# A nanobody against a cupin domain-containing protein

The target was a cupin domain-containing protein from Enterobacterales: MKINNLEAMYKGWFVGDFIPSIYSTSDIEIAVKYYDCGDYEESHTHKIATELTVIIEGEAKMNDTIFRKGDIITLLPGDETDFYALSKVTTVVVKYPSVKNDKYISEK

The starting nanobody, numbered sequentially along its chain: QVQLAESGGGLVQAGGSLRLSCAASGRISSNYTMGWFRQAPGKERDFVAGIPWSTGKTYYADSVKGRFTITRDNYKNTLYLQMDSLKPEDTAVYYCKGSESDGSGFHSDYVWGQGTLVTVSS

Modelled complex:
């Protein structure tokens, strides 16, 4: 049995084609994300990967729509969203495939 | 090393208005967001309103929508909260918060002001 901690991971990413990771693969990336109320991520997009965001706890606003526990938001390649935490929020993020340098910040 | 200073709190009768200010000093990045929180006696600190620095989009708690307006002045690096139609339930210490988060929950840069008391009498 091996034990690790998310604190040692880069921005909650623990599976994927990067370092550090618990399991290195190009097939998929997985993260657990924690936000305090009022936390924000700028609008972004991916050109290759599909991104799934699962709301585990709390409420978040993405593209002016409020999502809650149990919601799964799919961003296809080229889709954009920002993210604003309306409460404490926990998410699981899955991206596939794991592609380096595929995140592009949208300008307003 | 952002520092925050609130002002504008006071005593006001129900139905009245107040404007809170929060002056920010230091460097503000594009991922930085500012907001107002409040803490009533015996309660946890609750979200009121927020505004990401880069986009200027506004976010409100349901309890204050239509009554409170958050704005920013990028020239003065100052955050404002216009509070209209105040109710006794709005009585709290109001805090300005600045934050930059990477979504990890372990490496977040949060700054709180000292708080300013708002008392709404019935």
């Amino acid at each position: 049995m091996k034990i690790n901690n998310l604190e040692a991971m880069y921005k909650g990413w623990f599976v994927g084609d990067f370092i550090p990771s618990i399991y290195s693969t190009s097939d998929i990336e997985i993260a657990v994300k924690y936000y305090d109320c009022g936390d924000y991520e700028e609008s972004h997009t991916h050109k290759i990967a599909t991104e799934l965001t699962v709301i585990i706890e709390g409420e978040a606003k993405m593209n002016d729509t409020i999502f809650r526990k149990g919601d799964i938001i799919t961003l296809l390649p080229g889709d954009e969203t920002d993210f604003y935490a309306l409460s404490k929020v926990t998410t699981v993020v899955v991206k596939y495939p794991s592609v380096k340098n595929d995140k592009y910040i949208s300008e307003k | 090393q952002v520092q925050l200073a609130e002002s504008g709190g006071g005593l006001v009768q129900a139905g009245g208005s107040l404007r809170l200010s929060c002056a920010a000093s230091g460097r503000i990045s594009s991922n930085y967001t500012m907001g107002w929180f409040r803490q009533a006696p015996g309660k946890e600190r609750d979200f009121v309103a927020g505004i990401p620095w880069s986009t200027g989009k506004t976010y409100y708690a349901d309890s204050v929508k239509g009554r409170f307006t958050i704005t920013r002045d990028n020239y003065k690096n100052t955050l404002y909260l216009q509070m209209d139609s105040l109710k006794p339930e709005d009585t709290a210490v109001y805090y300005c918060k600045g934050s930059e988060s990477d979504g990890s929950g372990f490496h977040s840069d949060y700054v709180w002001g000292q708080g300013t008391l708002v008392t709404v009498s019935s």

Nothing here was measured: the structures were predicted, and every effect on binding was a computed judgment of the modelled interface.

## CDR2 and its neighboring loops

We begin with Y59->K and Y110->S. In the binder's CDR2, Y59 rested against target K61 and Y84, while Y110 in CDR3 only grazed target D36.

The calculation strongly disfavored this design and gave it no reliable pose. Two aromatic rings had gone at once, and the new lysine may have brought a positive charge close to target K61. We kept the starting sequence as the parent, the best design so far.

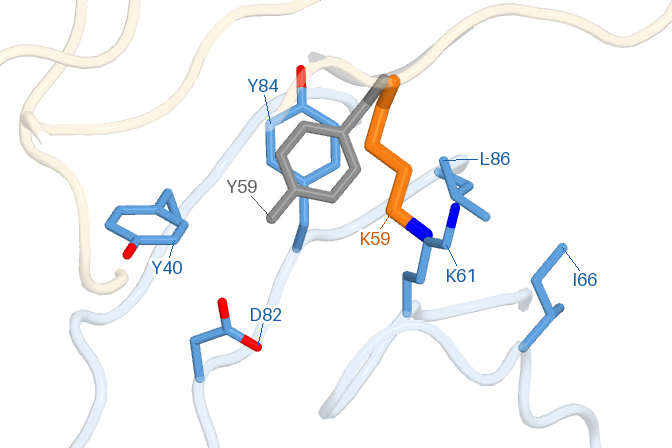
Y59->K laid onto the parent's pose near target K61 and Y84, with the old side chain gray, the new one orange and target residues blue. Only one of the repeated predictions is pictured each time, with dashes for its possible hydrogen bonds; the text goes by what most predictions agree on, which may be fewer bonds.

Next came S29->P and S101->T. Binder S29, in CDR1, had no lasting contact with the target, while S101, in CDR3, lay against target D39 and hydrogen-bonded to it.

This pair was favored by the calculation and became the parent. T101 still lay against D39, though without the hydrogen bond, and P29 made no steady contact. Proline and branched threonine both restrict a backbone, so they may have steadied the loops, but we could not divide the credit.

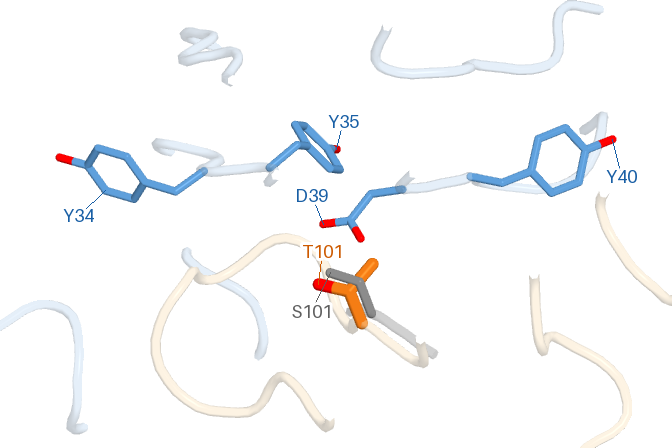
S101->T beside target Y35 and D39.

Back in CDR2, take P52->H with T55->Y. Binder P52 sat against target Y40 and Y84, and T55 also touched Y40.

The design was heavily disfavored, and no dependable pose emerged. Both replacements were larger, so crowding around the target's tyrosines was a plausible cause, as was losing proline's hold on the loop.

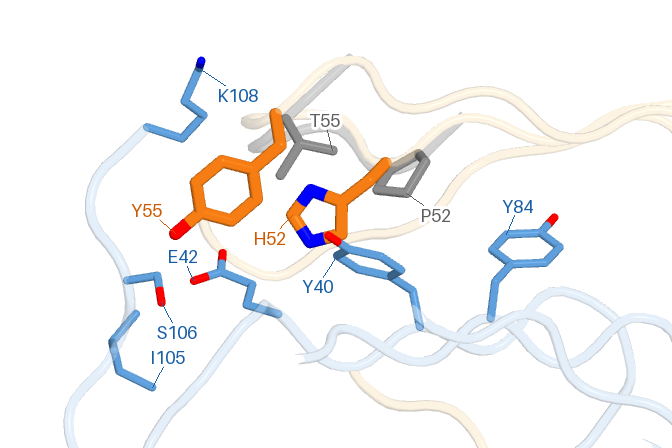
P52->H and T55->Y laid onto the parent's pose near target Y40, E42 and Y84.

Now consider G50->F and D102->R. G50 in the binder's CDR2 just brushed target Y84, and D102 in CDR3 leaned on target K11.

Again the calculation strongly disfavored the pair and could not place the binder with confidence. Phenylalanine may have needed room that glycine never did, and arginine turned a negative charge positive beside a target lysine. Either could have been enough.

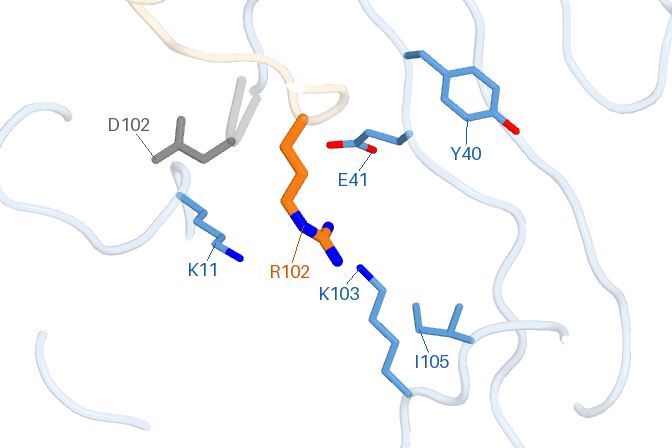
D102->R laid onto the parent's pose near target K11 and E41.

## The CDR3 tip and the CDR2 turn

The following design combined G103->K and F106->L in CDR3. Binder G103 shared a backbone hydrogen bond with Y34, on a target strand, and F106 covered target L6 and E7, in a helix.

The calculation was essentially indifferent, so the parent stayed. K103 made no steady contact, and L106 touched only E7. But the loop had rearranged: binder T101 moved from target D39 to Y40 and E42, D102 formed a backbone hydrogen bond with Y40, and D102 and S104 left target K11. The new contacts may have offset the lost ones.

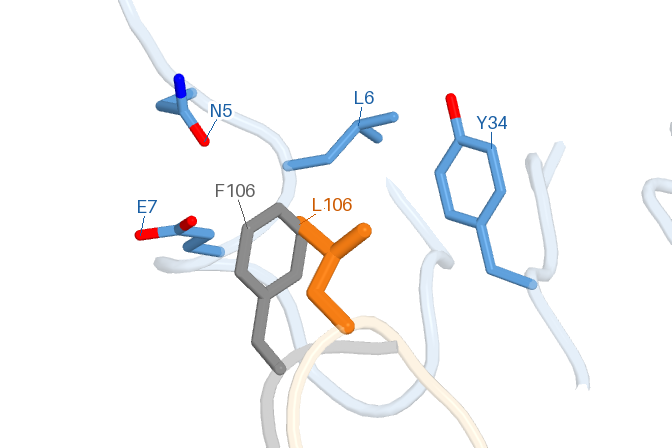
F106->L beside target L6, E7 and Y34.

What about S54->P with G103->N? Binder S54, in CDR2, hydrogen-bonded to target E42, and G103 had its backbone bond to target Y34.

This design was sharply disfavored, with no trustworthy pose. Proline removed a hydroxyl and constrained the CDR2 turn, while asparagine may have altered the shape of CDR3. We could not tell which mattered more.

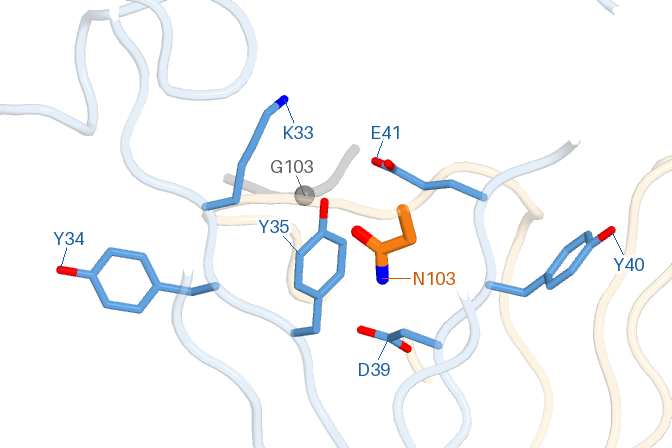
G103->N laid onto the parent's pose near target K33, Y34 and E41.

Then we had T55->V and E100->R. T55 in the binder's CDR2 rested on target Y40, and E100 in CDR3 had no persistent contact.

The calculation favored this design, and both changes passed into the new parent. V55 stayed on Y40, and R100 also made no steady contact. Meanwhile, binder S54 lost its hydrogen bond to target E42, and binder K97 lost a salt bridge to target D36.

So the contacts alone did not explain the gain. Valine swapped threonine's hydroxyl for a methyl, which may have suited the aromatic ring. Arginine may have complemented the target's acidic D36 and D39 from a distance.

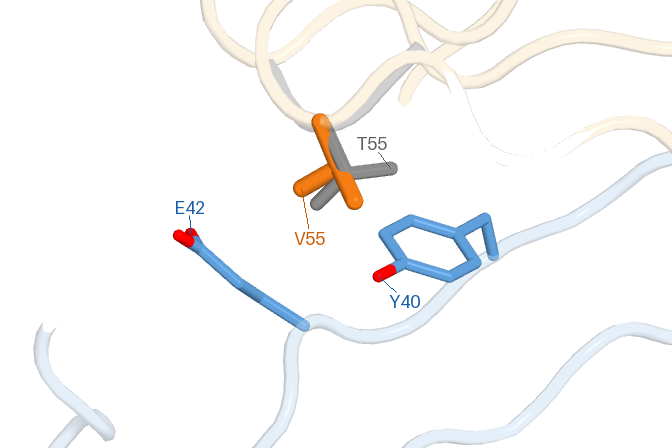
T55->V beside target Y40 and E42.

## CDR3 along the target's strand

Within CDR3, we turn to D102->L and F106->L. Binder D102 touched target K11, and F106 lay over target L6 and E7.

By a wide margin, the calculation disfavored the pair. L102 still reached K11, and L106 touched L6 and Y34. The backbone bond to target Y34 passed from binder G103 to G105, T101 gained target Y40, and Y110 lost its hold on target D39. Since F106->L had appeared earlier without a net penalty, suspicion fell on losing the negative charge beside K11, though its partner change differed.

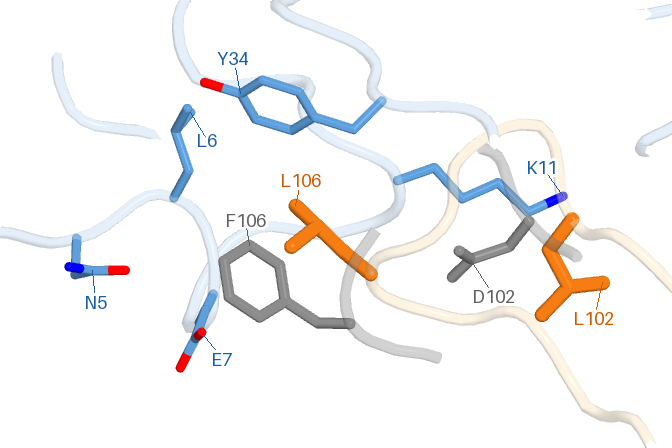
F106->L and D102->L near target L6, E7, K11 and Y34.

Another design changed two CDR3 glycines, G103->N and G105->S. Binder G103 supplied the backbone bond to target Y34, which G105 only skimmed.

It was strongly disfavored by the calculation, yet look at what it gained. N103 hydrogen-bonded to target K33 and E41 and touched Y35, while S105 bonded to the backbone of Y34. Binder T101 reached target Y40, and F106 reached Y34. However, binder V55 left Y40, and Y110 stopped resting on target D39. The new bonds may have come at the price of a poorer overall fit.

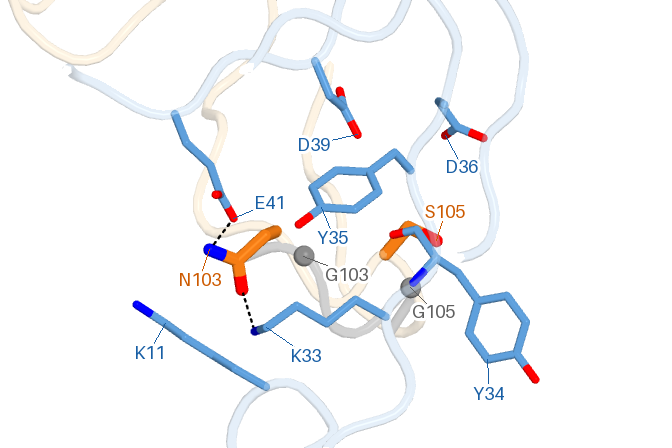
G103->N and G105->S near target K33, Y34, Y35 and E41.

Next were G103->W and Y110->R. Binder G103 paired with the backbone of target Y34. In this parent, Y110 lay against target D36 and D39 and hydrogen-bonded to D39.

The calculation came down heavily against this design. W103 kept the backbone bond and spread across target K11, K33, Y35 and E41. R110 formed a salt bridge with D36, and binder H107 bonded to the backbone of target E7. Those gains did not explain the result. One possible cost was the loss of tyrosine's contact with D39.

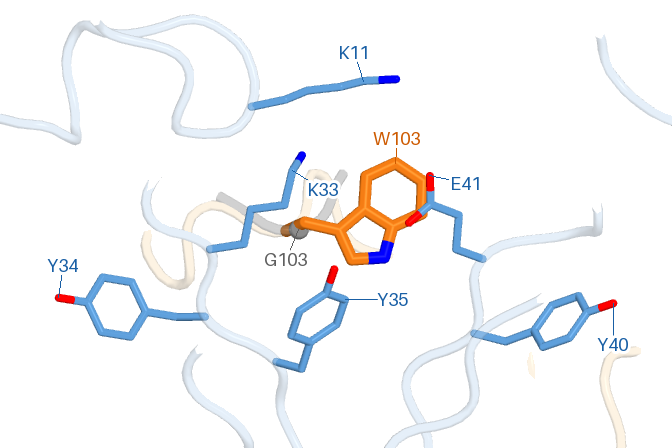
G103->W among target K11, K33, Y35 and E41.

The pair P29->S and T101->S restored two starting residues. P29 in the binder's CDR1 had no stable contact, and T101 in CDR3 now touched target Y35 as well as D39.

The reversal was disfavored by the calculation. S29 made no steady contact, while S101 regained its hydrogen bond to D39 but lacked the Y35 contact. Binder S99 also bonded to D39, Y59 bonded to target D82, and framework F47 touched target L86. The proline and threonine pair had now been preferred in two backgrounds, perhaps because shape mattered more than extra hydrogen bonds.

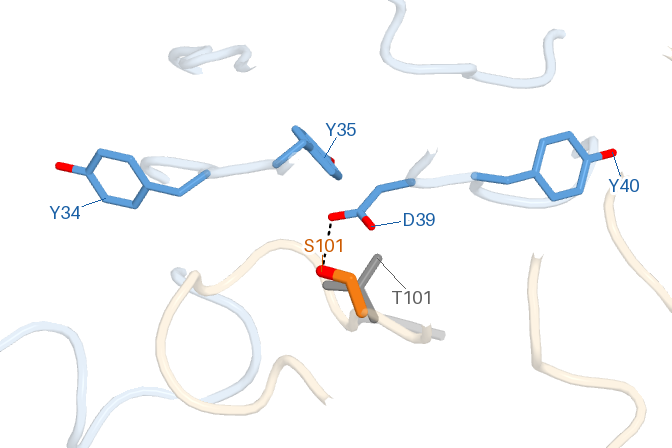
T101->S beside target Y35 and D39.

Staying in CDR3, take S99->F and T101->A. Binder S99 made glancing contact with target G38 and D39, and T101 sat against Y35 and D39.

This design was strongly disfavored and yielded no convincing pose. Phenylalanine may have been too bulky so close to the target's backbone, while alanine had less surface to offer Y35.

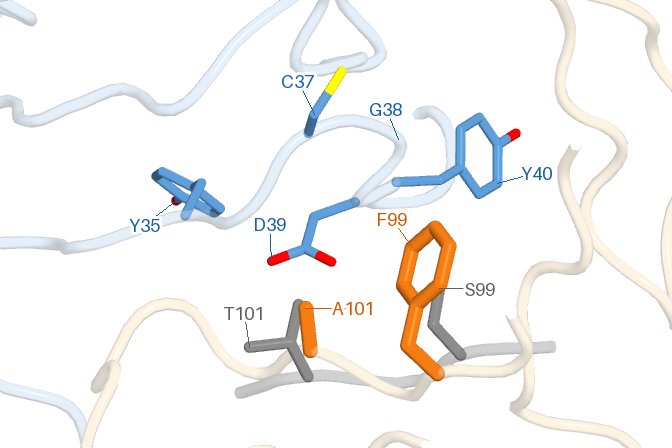
T101->A and S99->F near target Y35, G38 and D39.

## Aromatic contacts and nearby loop residues

We move to Y59->F and G105->Y. Y59 in the binder's CDR2 rested on target K61 and Y84, and G105 in CDR3 lightly touched target Y34.

The calculation disfavored this pair. F59 kept both contacts and added target Y40, and Y105 settled against Y34. But binder V55 lost Y40, and S104 lost target K11. The new ring at 105 may have displaced its neighbor, although the missing hydroxyl at 59 could also have mattered.

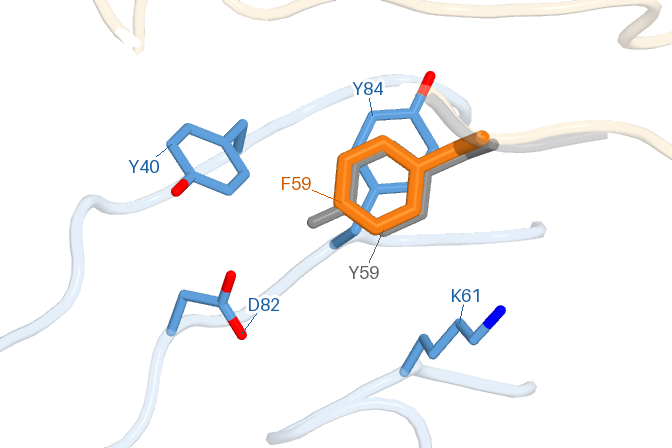
Y59->F near target Y40, K61, D82 and Y84.

Now S99->A and S104->G, both in CDR3. Binder S99 brushed target G38 and D39, and S104 leaned on target K11.

This design was neither favored nor disfavored, and we kept the parent. A99 still grazed D39, and G104 formed a backbone bond with target Y34. Binder F106 gained Y34, while D102 lost K11. Both serine hydroxyls appeared dispensable when the replacements were small.

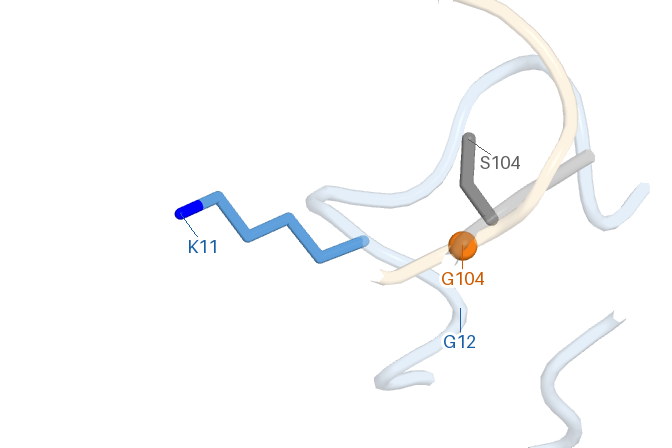
S104->G near target K11 and G12.

Consider T33->Y with Y110->W. T33 in the binder's CDR1 touched target Y40, while Y110 in CDR3 contacted target D36 and hydrogen-bonded to D39.

The pair was strongly disfavored, and its pose was left uncertain. Tyrosine may have crowded Y40, and tryptophan, though aromatic, could not offer a hydroxyl to D39.

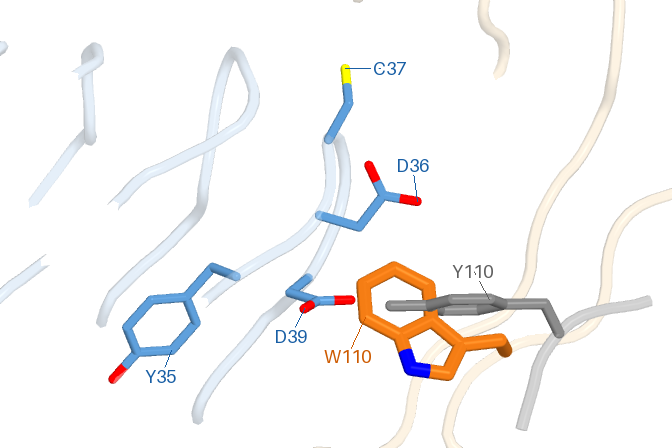
Y110->W near target D36, C37 and D39.

Another CDR3 pairing was S104->A and Y110->M. Binder S104 touched target K11, and Y110 lay across target D36 and D39.

Here too the calculation disfavored the design by a large margin. A104 stayed on K11, and binder G105 gained a backbone bond to target Y34, but M110 only brushed D36. Because position 104 had tolerated glycine, losing tyrosine's ring and hydroxyl was the likelier cause.

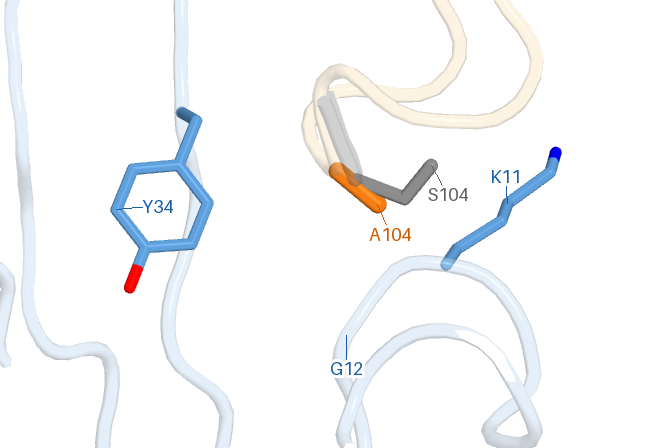
S104->A near target K11, G12 and Y34.

Then came K57->R and G103->R. K57 in the binder's CDR2 formed a salt bridge with target D82, and G103 in CDR3 bonded to the backbone of target Y34.

Strongly disfavored by the calculation, this design had no reliable pose. Arginine kept the charge at 57 but changed its geometry, and at 103 it may have sat poorly near target K33. Lysine had been tolerated at 103, however, so charge alone was not a sufficient explanation.

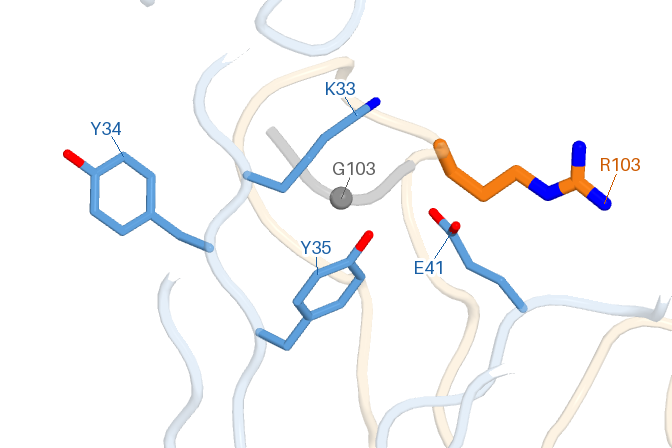
G103->R laid onto the parent's pose near target K33, Y34 and E41.

## What this target wants from a binder

The best design carried S29->P, T55->V, E100->R and S101->T. The calculation strongly favored it over the start, with moderate confidence in its predicted interface.

Its sequence was: QVQLAESGGGLVQAGGSLRLSCAASGRIPSNYTMGWFRQAPGKERDFVAGIPWSVGKTYYADSVKGRFTITRDNYKNTLYLQMDSLKPEDTAVYYCKGSRTDGSGFHSDYVWGQGTLVTVSS

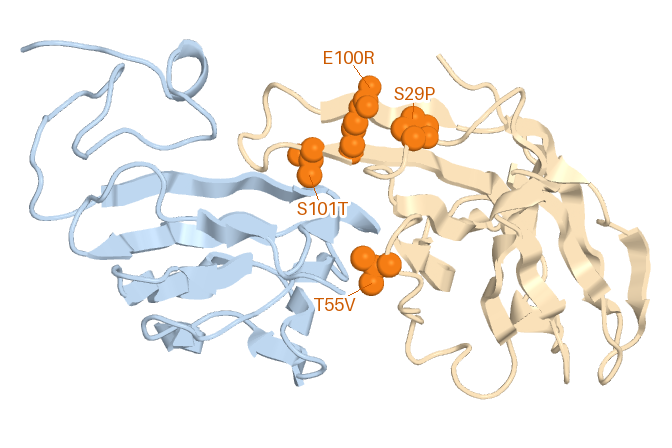
The final complex, with the target pale blue, the binder pale orange and side chains that differ from the start shown as orange spheres.

The predictions favored compact binder residues around target Y40: T33, P52 and V55. Nearby, binder Y59 covered target K61 and Y84, and positively charged K57 paired with target D82. Framework F37 and F47 met target C37, with F47 also reaching Y84.

In CDR3, K97 bonded to the backbone of target C37, branched T101 fitted against target Y35 and D39, and G103 paired with the backbone of target Y34. The predictions favored keeping acidic D102 and a small residue at 104 beside target K11, and tyrosine at 110 against target D36 and D39. Hydrophobic F106 covered target L6 and E7. Binder P29 and R100 belonged to favored pairs despite making no steady contact.

What should we avoid? Designs with bulky residues at binder positions 33, 50, 52, 55, 99 or 105 were disfavored, as was every design replacing Y59, D102 or Y110. Replacing G103 was neutral at best. Because all changes came in pairs, these remained inferences about individual positions. Overall, the predictions favored modest changes that preserved the fit, and extra contacts alone were a poor guide.